# Fitting an antibody to an H-NS family protein

Loops that mix charged side chains, prolines and exposed backbone pose a chemical problem: a binder must cover their nonpolar surfaces while replacing the hydrogen bonds that polar groups make with water. Here the loops belong to an H-NS histone family protein from Burkholderiaceae, and the binder is an antibody Fv. However plausible they seem, all the structures and binding effects below are computed, not measured.

Target: MATYRQLSAQLERLQQKIDKEREKAIADAIAEIRAKIDEYDITPEELGFRPAGSGAAAAATKPKRTLPPKYLNPKTGETWSGRGRAPAWLGKNRGRFLIKD

Starting antibody: VH: EVQLQESGPSLVKPSQTLSLTCSVTGDSVGEGWFSWIRKFPGNKLEYMGYIDFEGETLYHPSLKSRISITRDTSKNQYYLQLNSVTTEDTATYYCASIQSIVWGAGTTVTVSS VL: DIVLTQSPATLSVTPGDSVSLSCRASQSIEDKLHWYQQKSHESPRLLIKYATYRASGIPSRFSGSGSGTDFTLSINSVETEDFGMYFCQQINNPLQTFGGGTKLEIK

Predicted starting complex, target first:
């Protein structure tokens, strides 16, 4: 019982650490890719992406309607709508950044 | 519902320290972001600074040498201390919750001999 | 500092008129602007948050628009309780700033 609970807690902590390291690795890879794009003037077309405004023009010119912000970091002024990837500044207790109504 | 109420002296002499208390209900001072704002005669508003849930502060650069914002989470209060006041510090002082975007009723402080 | 310039300084209207109040920022603040109403001897009342979102309990005659540097508060069919001071606040960075205000008064 105690040994099983200890192993389960260790597994959970390791999984959390793996997730953080993966997130960092992805962020580092994106930064490196952006640097190479800037250094060599690589176009989206050369990477295999469709040009903006071709057969998907409506998607390239989206309305100016934004999602309402749900979280605020008062130290930076950054906000987050609650959709998509969560910002790192939220940490474990998101309620401390929640915009209250 | 979040409510904030300022308290303290209405008259302070030049060179003294202004000390104000904000009492908070409906929210926890230890779990959020709370600020002090003042309105001068002539309706000019100045953001003085905040205290966060870790007790860390940010101050307006013009006040940084003489302002202190502190808290007592057991009383659910936070405080403004402004040292070496002059007549230019005469204003209505507000406490506010950053997350709820709610202000207290305000307290008018006059700095005069 | 980000400077917020409100115009006009005073707006004299008759109840039932529709009005627009301007707030202009010295640099882009995205949508990070709040609008407040303040009547004499009262605390500021949040009207619009993040440029366009009405705060809870605010009548639908109030609306906000704009982004970047140019922002507008609109009041459709002004009512007698709407007279007072209106000001904007930017929250784009930690050193928040306020506009000088617009006084809405009865003609």
């Amino acid at each position: 019982m105690a040994t099983y609970r200890q192993l389960s807690a260790q597994l959970e902590r390791l999984q959390q650490k793996i997730d953080k390291e993966r997130e960092k690795a992805i962020a580092d890879a994106i930064a490196e890719i952006r640097a190479k794009i800037d250094e060599y003037d690589i176009t989206p077309e050369e990477l295999g992406f469709r040009p903006a405004g071709s057969g998907a023009a409506a998607a390239a010119t989206k309305p100016k309607r934004t999602l309402p912000p749900k979280y605020l970091n008062p130290k930076t002024g950054e906000t987050w709508s609650g959709r998509g990837r969560a910002p790192a500044w939220l940490g474990k207790n998101r309620g401390r950044f929640l915009i209250k109504d | 519902e979040v409510q904030l109420q300022e308290s303290g002296p209405s008259l302070v002499k030049p060179s003294q320290t202004l000390s104000l208390t904000c009492s908070v209900t409906g929210d926890s001072v230890g779990e959020g972001w709370f600020s002090w704002i003042r309105k001068f005669p002539g309706n000019k508003l100045e953001y003085m600074g905040y205290i966060d849930f870790e007790g860390e502060t940010l101050y307006h650069p013009s006040l940084k040498s003489r302002i202190s914002i502190t808290r007592d989470t057991s009383k659910n209060q936070y405080y403004l201390q402004l040292n070496s006041v002059t007549t230019e510090d005469t204003a209505t002082y507000y406490c506010a919750s950053i997350q709820s975007i709610v202000w207290g009723a305000g307290t008018t402080v006059t700095v005069s001999s | 500092d980000i400077v917020l310039t409100q115009s006009p300084a005073t707006l004299s209207v008759t109840p039932g008129d529709s009005v627009s109040l301007s707030c202009r920022a010295s640099q882009s603040i995205e949508d990070k602007l709040h609008w407040y109403q303040q009547k004499s001897h009262e605390s500021p009342r949040l009207l619009i948050k993040y440029a366009t979102y009405r705060a809870s309990g605010i009548p639908s005659r109030f609306s906000g628009s704009g982004s970047g540097t140019d922002f507008t508060l609109s009041i459709n069919s002004v009512e007698t309780e709407d007279f007072g001071m209106y000001f904007c606040q930017q929250i784009n960075n930690p050193l928040q700033t306020f506009g000088g205000g617009t006084k809405l008064e009865i003609k």

Numbering is sequential along each chain. HC and LC mark the antibody's heavy and light chains, and residues without either label belong to the target. Each mutant is compared with the baseline, the best design so far, and its mutations are kept only if it does better. The starting antibody has no reliable modelled placement on the target.

## CDR-L2 and the heavy-chain loops

What is the predicted effect of LC arginine 54 to glycine on binding?

Result: Neutral. Removing this long, positive side chain leaves the antibody's placement as uncertain as before.

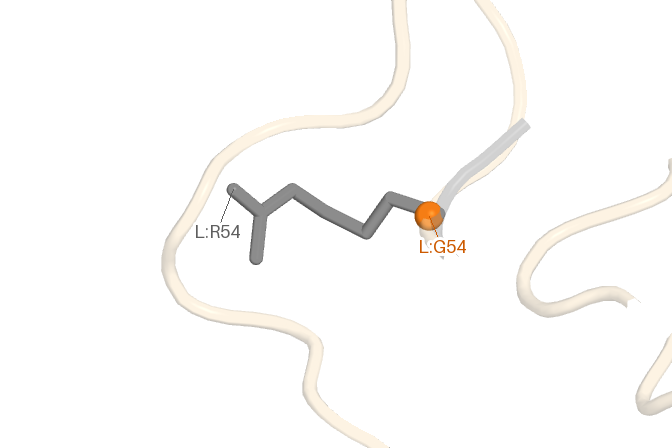
LC arginine 54 to glycine has no target residue near enough to draw; close-ups show old side chains in gray, new ones in orange and target residues in blue. These views use one predicted model apiece and draw its polar contacts as dashes; the text goes by what most predictions agree on, which may be fewer bonds.

Is the computed effect of HC phenylalanine 53 to tryptophan, with HC isoleucine 98 to tyrosine, positive, negative or null?

Result: Negative. Both side chains grow, but neither design docks reliably, so contacts cannot explain the loss.

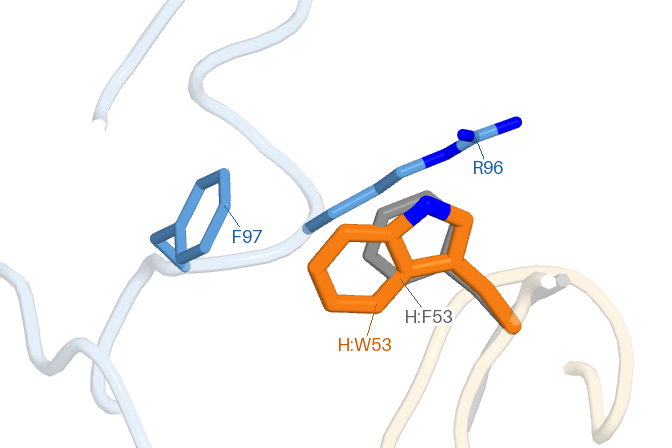
HC phenylalanine 53 to tryptophan is shown with Arg96 and Phe97.

Do HC phenylalanine 53 to leucine and LC tyrosine 50 to methionine improve predicted recognition?

Result: No, it worsens. Two aromatic rings give way to flexible side chains. The placement remains unresolved, and neither mutation can be singled out.

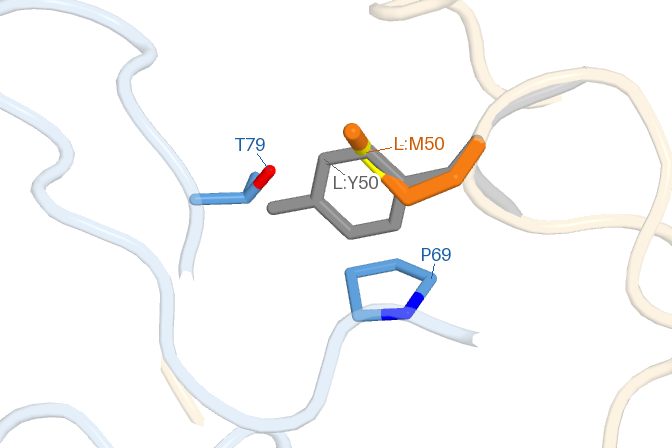
LC tyrosine 50 to methionine is shown with Pro69 and Thr79.

With HC isoleucine 101 to methionine and LC tyrosine 53 to isoleucine, would modelled binding suffer?

Result: No, it would improve, and both mutations enter the baseline. A credible complex now emerges. LC Ile53 rests against Pro68, a natural nonpolar pairing, while HC Met101 grazes Ile99 and Asp101. Either mutation, or both, could be responsible.

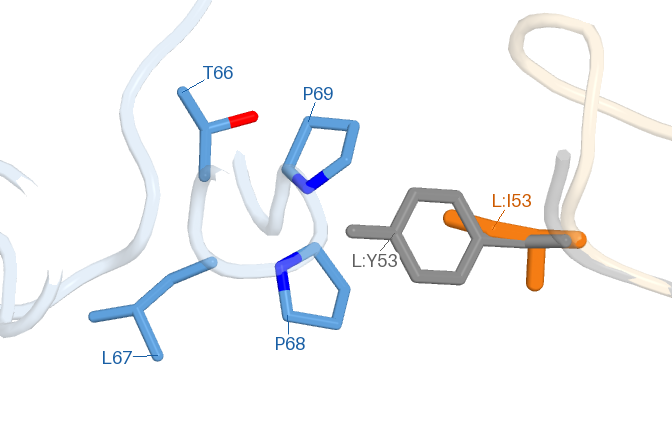
LC tyrosine 53 to isoleucine is shown with Thr66, Leu67, Pro68 and Pro69.

## The target's short helix and chain end

What do HC phenylalanine 53 to glutamine and LC proline 94 to tryptophan do to predicted binding?

Result: The effect is strongly negative. In the baseline, HC Phe53 lies against Arg96 and Phe97 of a short helix, and LC Pro94 against Lys75. The mutant has no dependable placement. A polar amide may replace the ring poorly, or tryptophan may crowd the lysine.

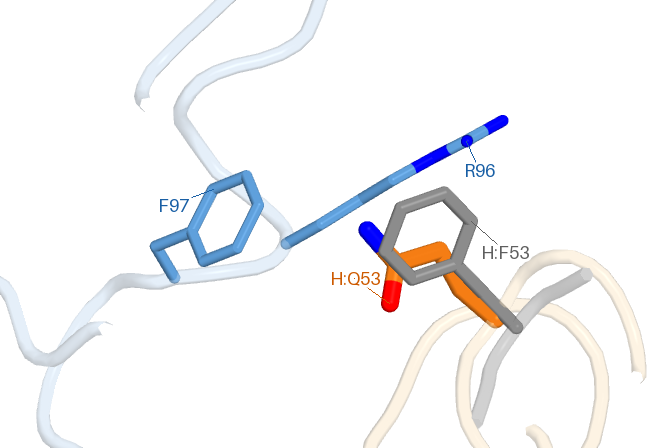
HC phenylalanine 53 to glutamine is shown with Arg96 and Phe97.

Is the expected effect of HC phenylalanine 53 to valine, with HC serine 100 to threonine, positive, negative or null?

Result: Negative, by a wide margin. The complex again becomes uncertain. HC Ser100 only brushes Lys100 and Asp101, so the loss of the ring's packing is the likelier cause, though this pair cannot establish that.

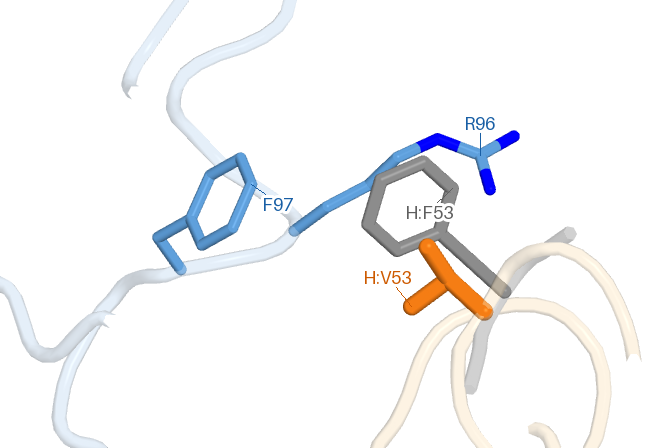
HC phenylalanine 53 to valine is shown with Arg96 and Phe97.

Does LC serine 56 to arginine confer better modelled recognition?

Result: No; recognition is essentially unaffected. The serine's backbone hydrogen bond to Asp101, the last residue of the target chain, gives way to a glancing contact. Despite its opposite charge, the arginine forms no salt bridge.

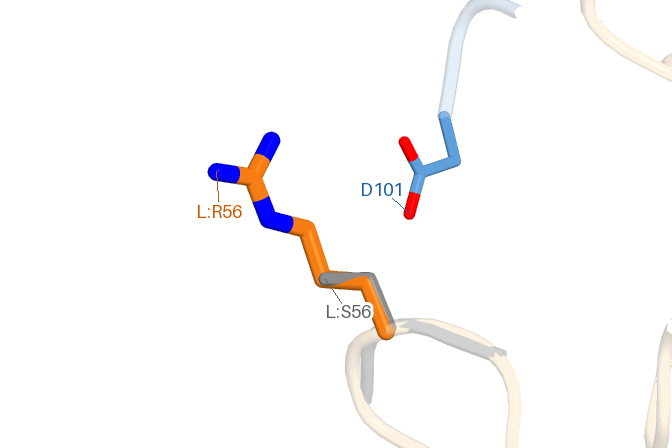
LC serine 56 to arginine is shown with Asp101.

With HC tyrosine 50 to asparagine and LC lysine 49 to leucine, would predicted binding suffer?

Result: No, it would hold steady. HC position 50 loses faint contacts with Pro74 and Lys75. LC position 49, in the framework, trades a salt bridge with Asp101 for packing against it. That charge pair seems replaceable, although the mutations could offset each other.

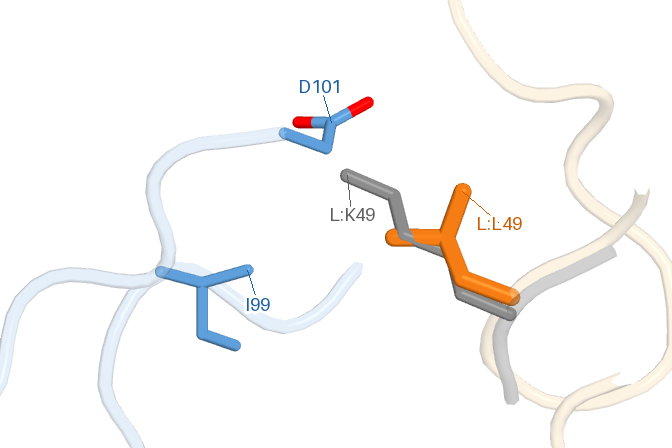
LC lysine 49 to leucine is shown with Ile99 and Asp101.

## The antibody's loops along the target surface

What is the computed effect of HC isoleucine 98 to valine?

Result: Negative. Both residues pack against Pro74, so the contacts show no obvious loss. Valine, one carbon smaller, probably covers the proline ring less snugly.

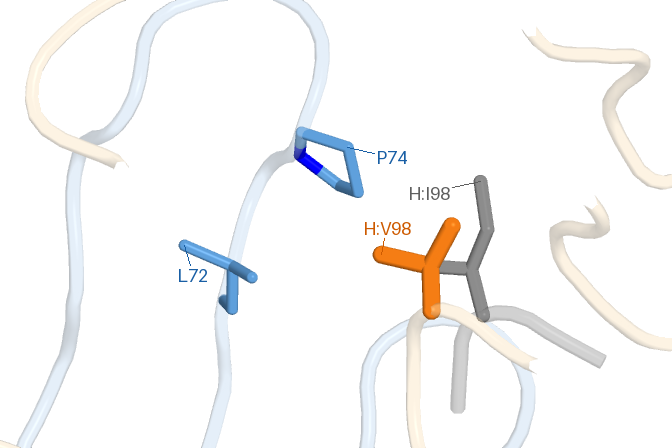
HC isoleucine 98 to valine is shown with Leu72 and Pro74.

Do HC aspartate 27 to isoleucine and LC asparagine 93 to tryptophan have a positive, negative or null effect on predicted affinity?

Result: Sharply negative. HC Asp27 forms a salt bridge with Lys100, and LC Asn93 lightly touches Thr76; the mutant cannot be placed reliably. The lost charge, the added bulk or both may be to blame.

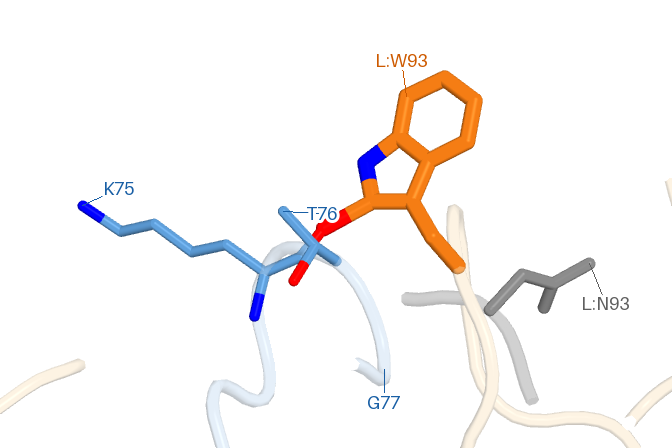
LC asparagine 93 to tryptophan is shown with Lys75, Thr76 and Gly77.

Does LC glutamate 30 to serine improve expected recognition?

Result: No; it stays about the same. Neither residue makes lasting contact with the target, which probably explains why the charge is dispensable.

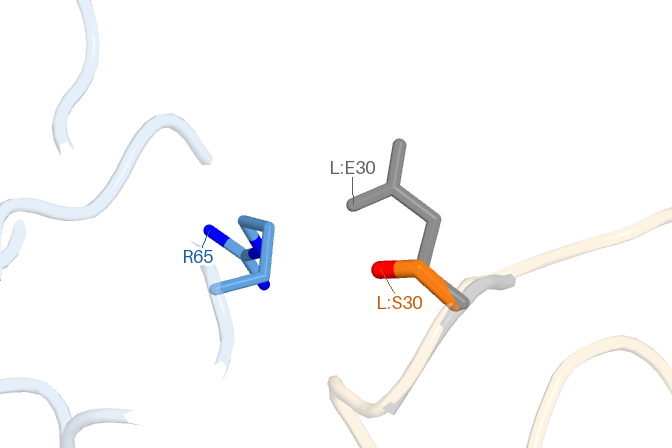
LC glutamate 30 to serine is shown with Arg65.

With HC glutamine 99 to threonine, would modelled binding suffer?

Result: Yes. The glutamine hydrogen-bonds to the backbone of Gly95, Arg96 and Leu98 and packs against Leu98 and Lys100. Threonine, apparently too short, keeps only the bond between its own backbone and that of Lys100. New packing of HC Ser100 against Lys100 does not make up the difference.

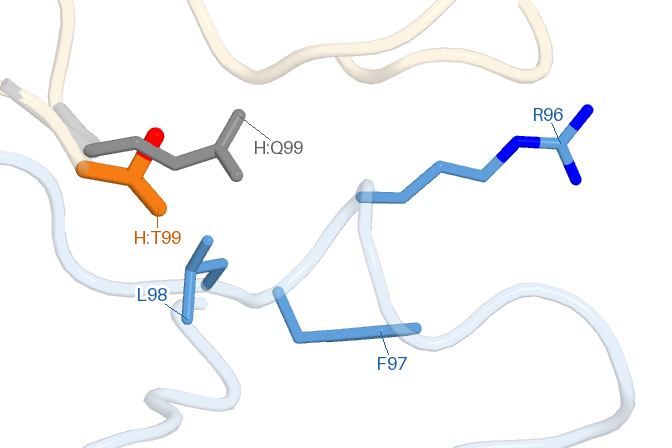
HC glutamine 99 to threonine is shown with Arg96, Phe97 and Leu98.

What is the predicted effect of HC phenylalanine 53 to valine alone?

Result: Strongly negative. This mutation suffices to unsettle the complex, without the threonine that accompanied it earlier. A flat ring can lie against both an arginine and another aromatic ring, and valine presumably lacks the reach and surface to do so at Arg96 and Phe97.

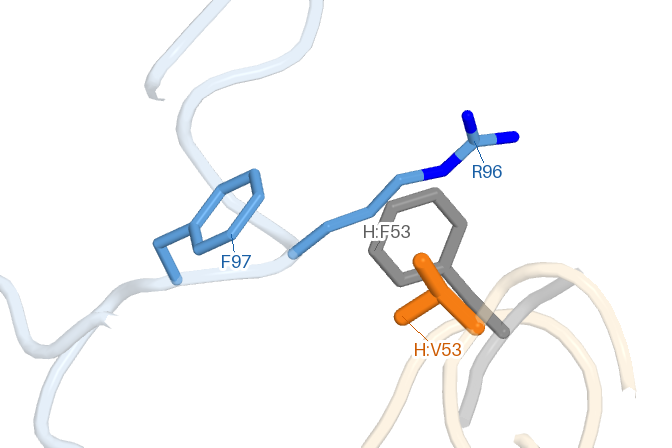
HC phenylalanine 53 to valine is overlaid on the baseline complex beside Arg96 and Phe97.

## Around Asp101 and Lys75

Is the effect of LC lysine 49 to tyrosine on computed affinity positive, negative or null?

Result: Positive, and the tyrosine joins the baseline. The salt bridge with Asp101 is replaced by a hydrogen bond to it, plus packing against both Ile99 and Asp101. Tyrosine seems to suit this mixed patch by offering a ring and a hydroxyl together, whereas the earlier leucine offers packing alone.

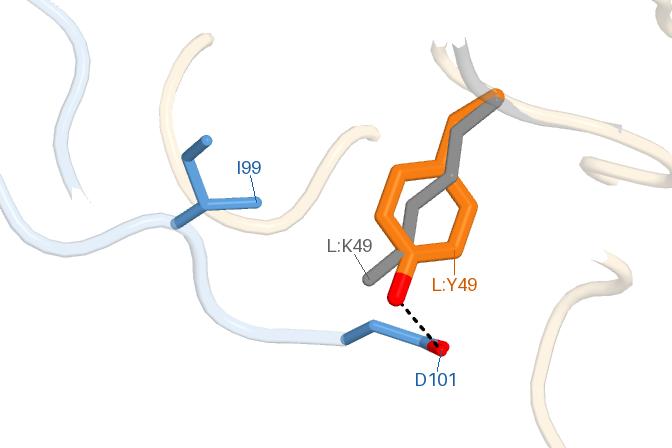
LC lysine 49 to tyrosine is shown with Ile99 and Asp101.

Do HC methionine 101 to glycine and LC tyrosine 49 to lysine improve predicted recognition?

Result: No, it worsens. The salt bridge returns, but the tyrosine's contacts vanish, as do the methionine's light touch and the hydrogen bonds from LC Ser56 to Asp101. Undoing the previous gain may account for this, so the glycine's share is unknown.

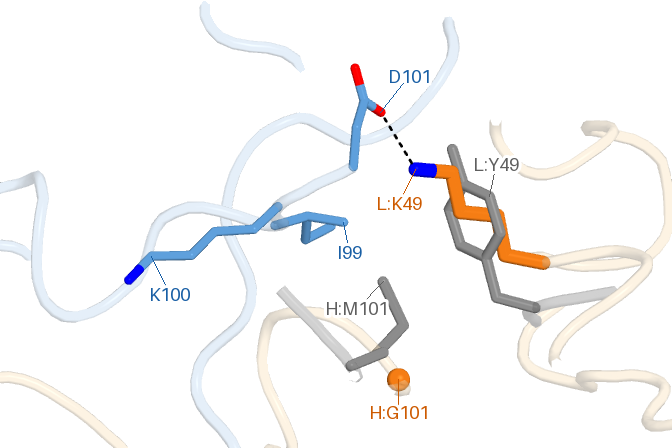
LC tyrosine 49 to lysine and HC methionine 101 to glycine are shown with Ile99, Lys100 and Asp101.

With HC glutamine 99 to asparagine and LC proline 94 to glycine, would expected binding suffer?

Result: Yes. The shorter amide bonds to the backbone of Leu72 and Phe97 instead of Gly95, Arg96 and Leu98. It keeps the backbone link to Lys100 but no longer packs there. LC Gly94 swaps packing on Lys75 for a backbone-to-backbone hydrogen bond, while HC Asp52 loses its salt bridge to that lysine.

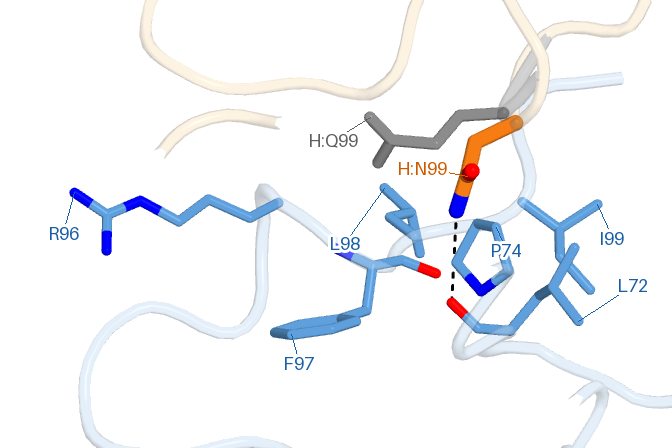
HC glutamine 99 to asparagine is shown with Leu72, Arg96, Phe97 and Leu98.

What is the modelled effect of HC aspartate 52 to glycine together with HC phenylalanine 53 to leucine?

Result: Strongly negative. Leucine still packs against Arg96 and Phe97, but glycine forfeits the salt bridge with Lys75, which HC Glu56 now merely rests against. HC Trp33 and HC Gln99 also lose hydrogen bonds to the backbone of Arg96 and Gly95, respectively. The disturbance appears to spread, and either mutation could start it.

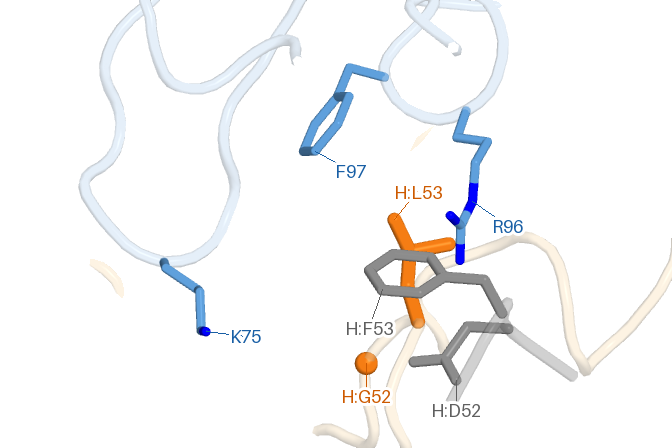
HC phenylalanine 53 to leucine and HC aspartate 52 to glycine are shown with Lys75, Arg96 and Phe97.

Do LC serine 56 to threonine and LC proline 94 to glycine have a positive, negative or null effect on predicted affinity?

Result: Positive, and both are kept. Threonine preserves the serine's backbone and side-chain hydrogen bonds to Asp101. Glycine, which has the backbone NH that proline lacks, again bonds to the backbone of Lys75, and this time the HC Asp52 salt bridge survives. Neither mutation is tested alone, but the gain suggests that asparagine is the liability in the earlier pairing.

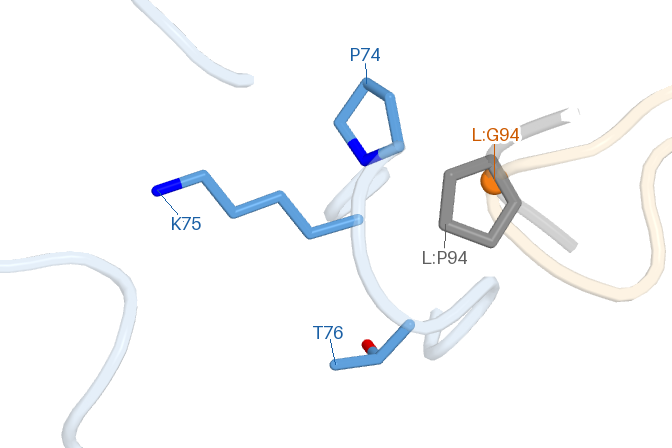
LC proline 94 to glycine is shown with Pro74, Lys75 and Thr76.

## The interface as a whole

This last mutant is the best overall, carrying HC Met101 and LC Tyr49, LC Ile53, LC Thr56 and LC Gly94. It is predicted to bind far better than the starting antibody, with moderate confidence in its interface.

Final antibody: VH: EVQLQESGPSLVKPSQTLSLTCSVTGDSVGEGWFSWIRKFPGNKLEYMGYIDFEGETLYHPSLKSRISITRDTSKNQYYLQLNSVTTEDTATYYCASIQSMVWGAGTTVTVSS VL: DIVLTQSPATLSVTPGDSVSLSCRASQSIEDKLHWYQQKSHESPRLLIYYATIRATGIPSRFSGSGSGTDFTLSINSVETEDFGMYFCQQINNGLQTFGGGTKLEIK

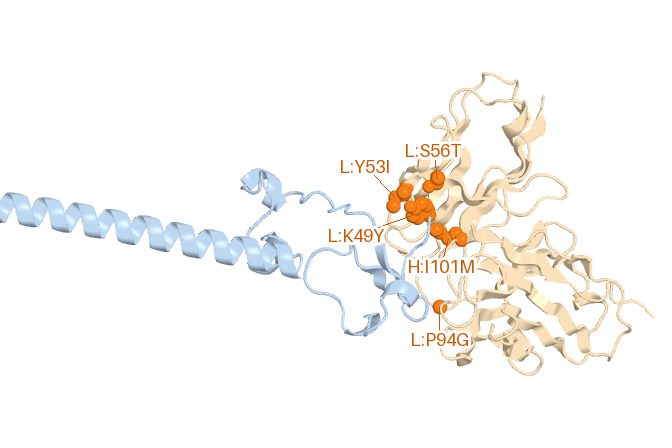
The final complex shows the target in pale blue and the antibody in pale orange, with side chains that differ from the start as orange spheres.

The predictions favor a ring at HC Phe53 against Arg96 and Phe97, a long amide at HC Gln99 to reach the target's backbone, and the full bulk of HC Ile98 over Pro74. At the chain end, they favor LC Tyr49, which combines packing with hydrogen bonding. With less direct support, they favor a small hydroxyl residue at LC 56, an aliphatic one at LC 53 against Pro68, and glycine at LC 94.

Acidic residues meet the target's positive charges: HC Asp27 pairs with Lys100, HC Glu31 with Arg96, HC Asp52 with Lys75 and LC Asp31 with Lys64. HC Trp33 covers Pro74, Lys75 and Phe97, while LC Tyr50 covers Pro69, Thr79 and Ile99. None of these is tested in isolation.

The predictions argue against shortening HC 53, HC 98 or HC 99. Paired mutants also counsel against removing HC Asp27 or HC Asp52, or placing tryptophan at LC 93 or LC 94. Opposite Asp101, they favor packing and hydrogen bonds over positive charge alone.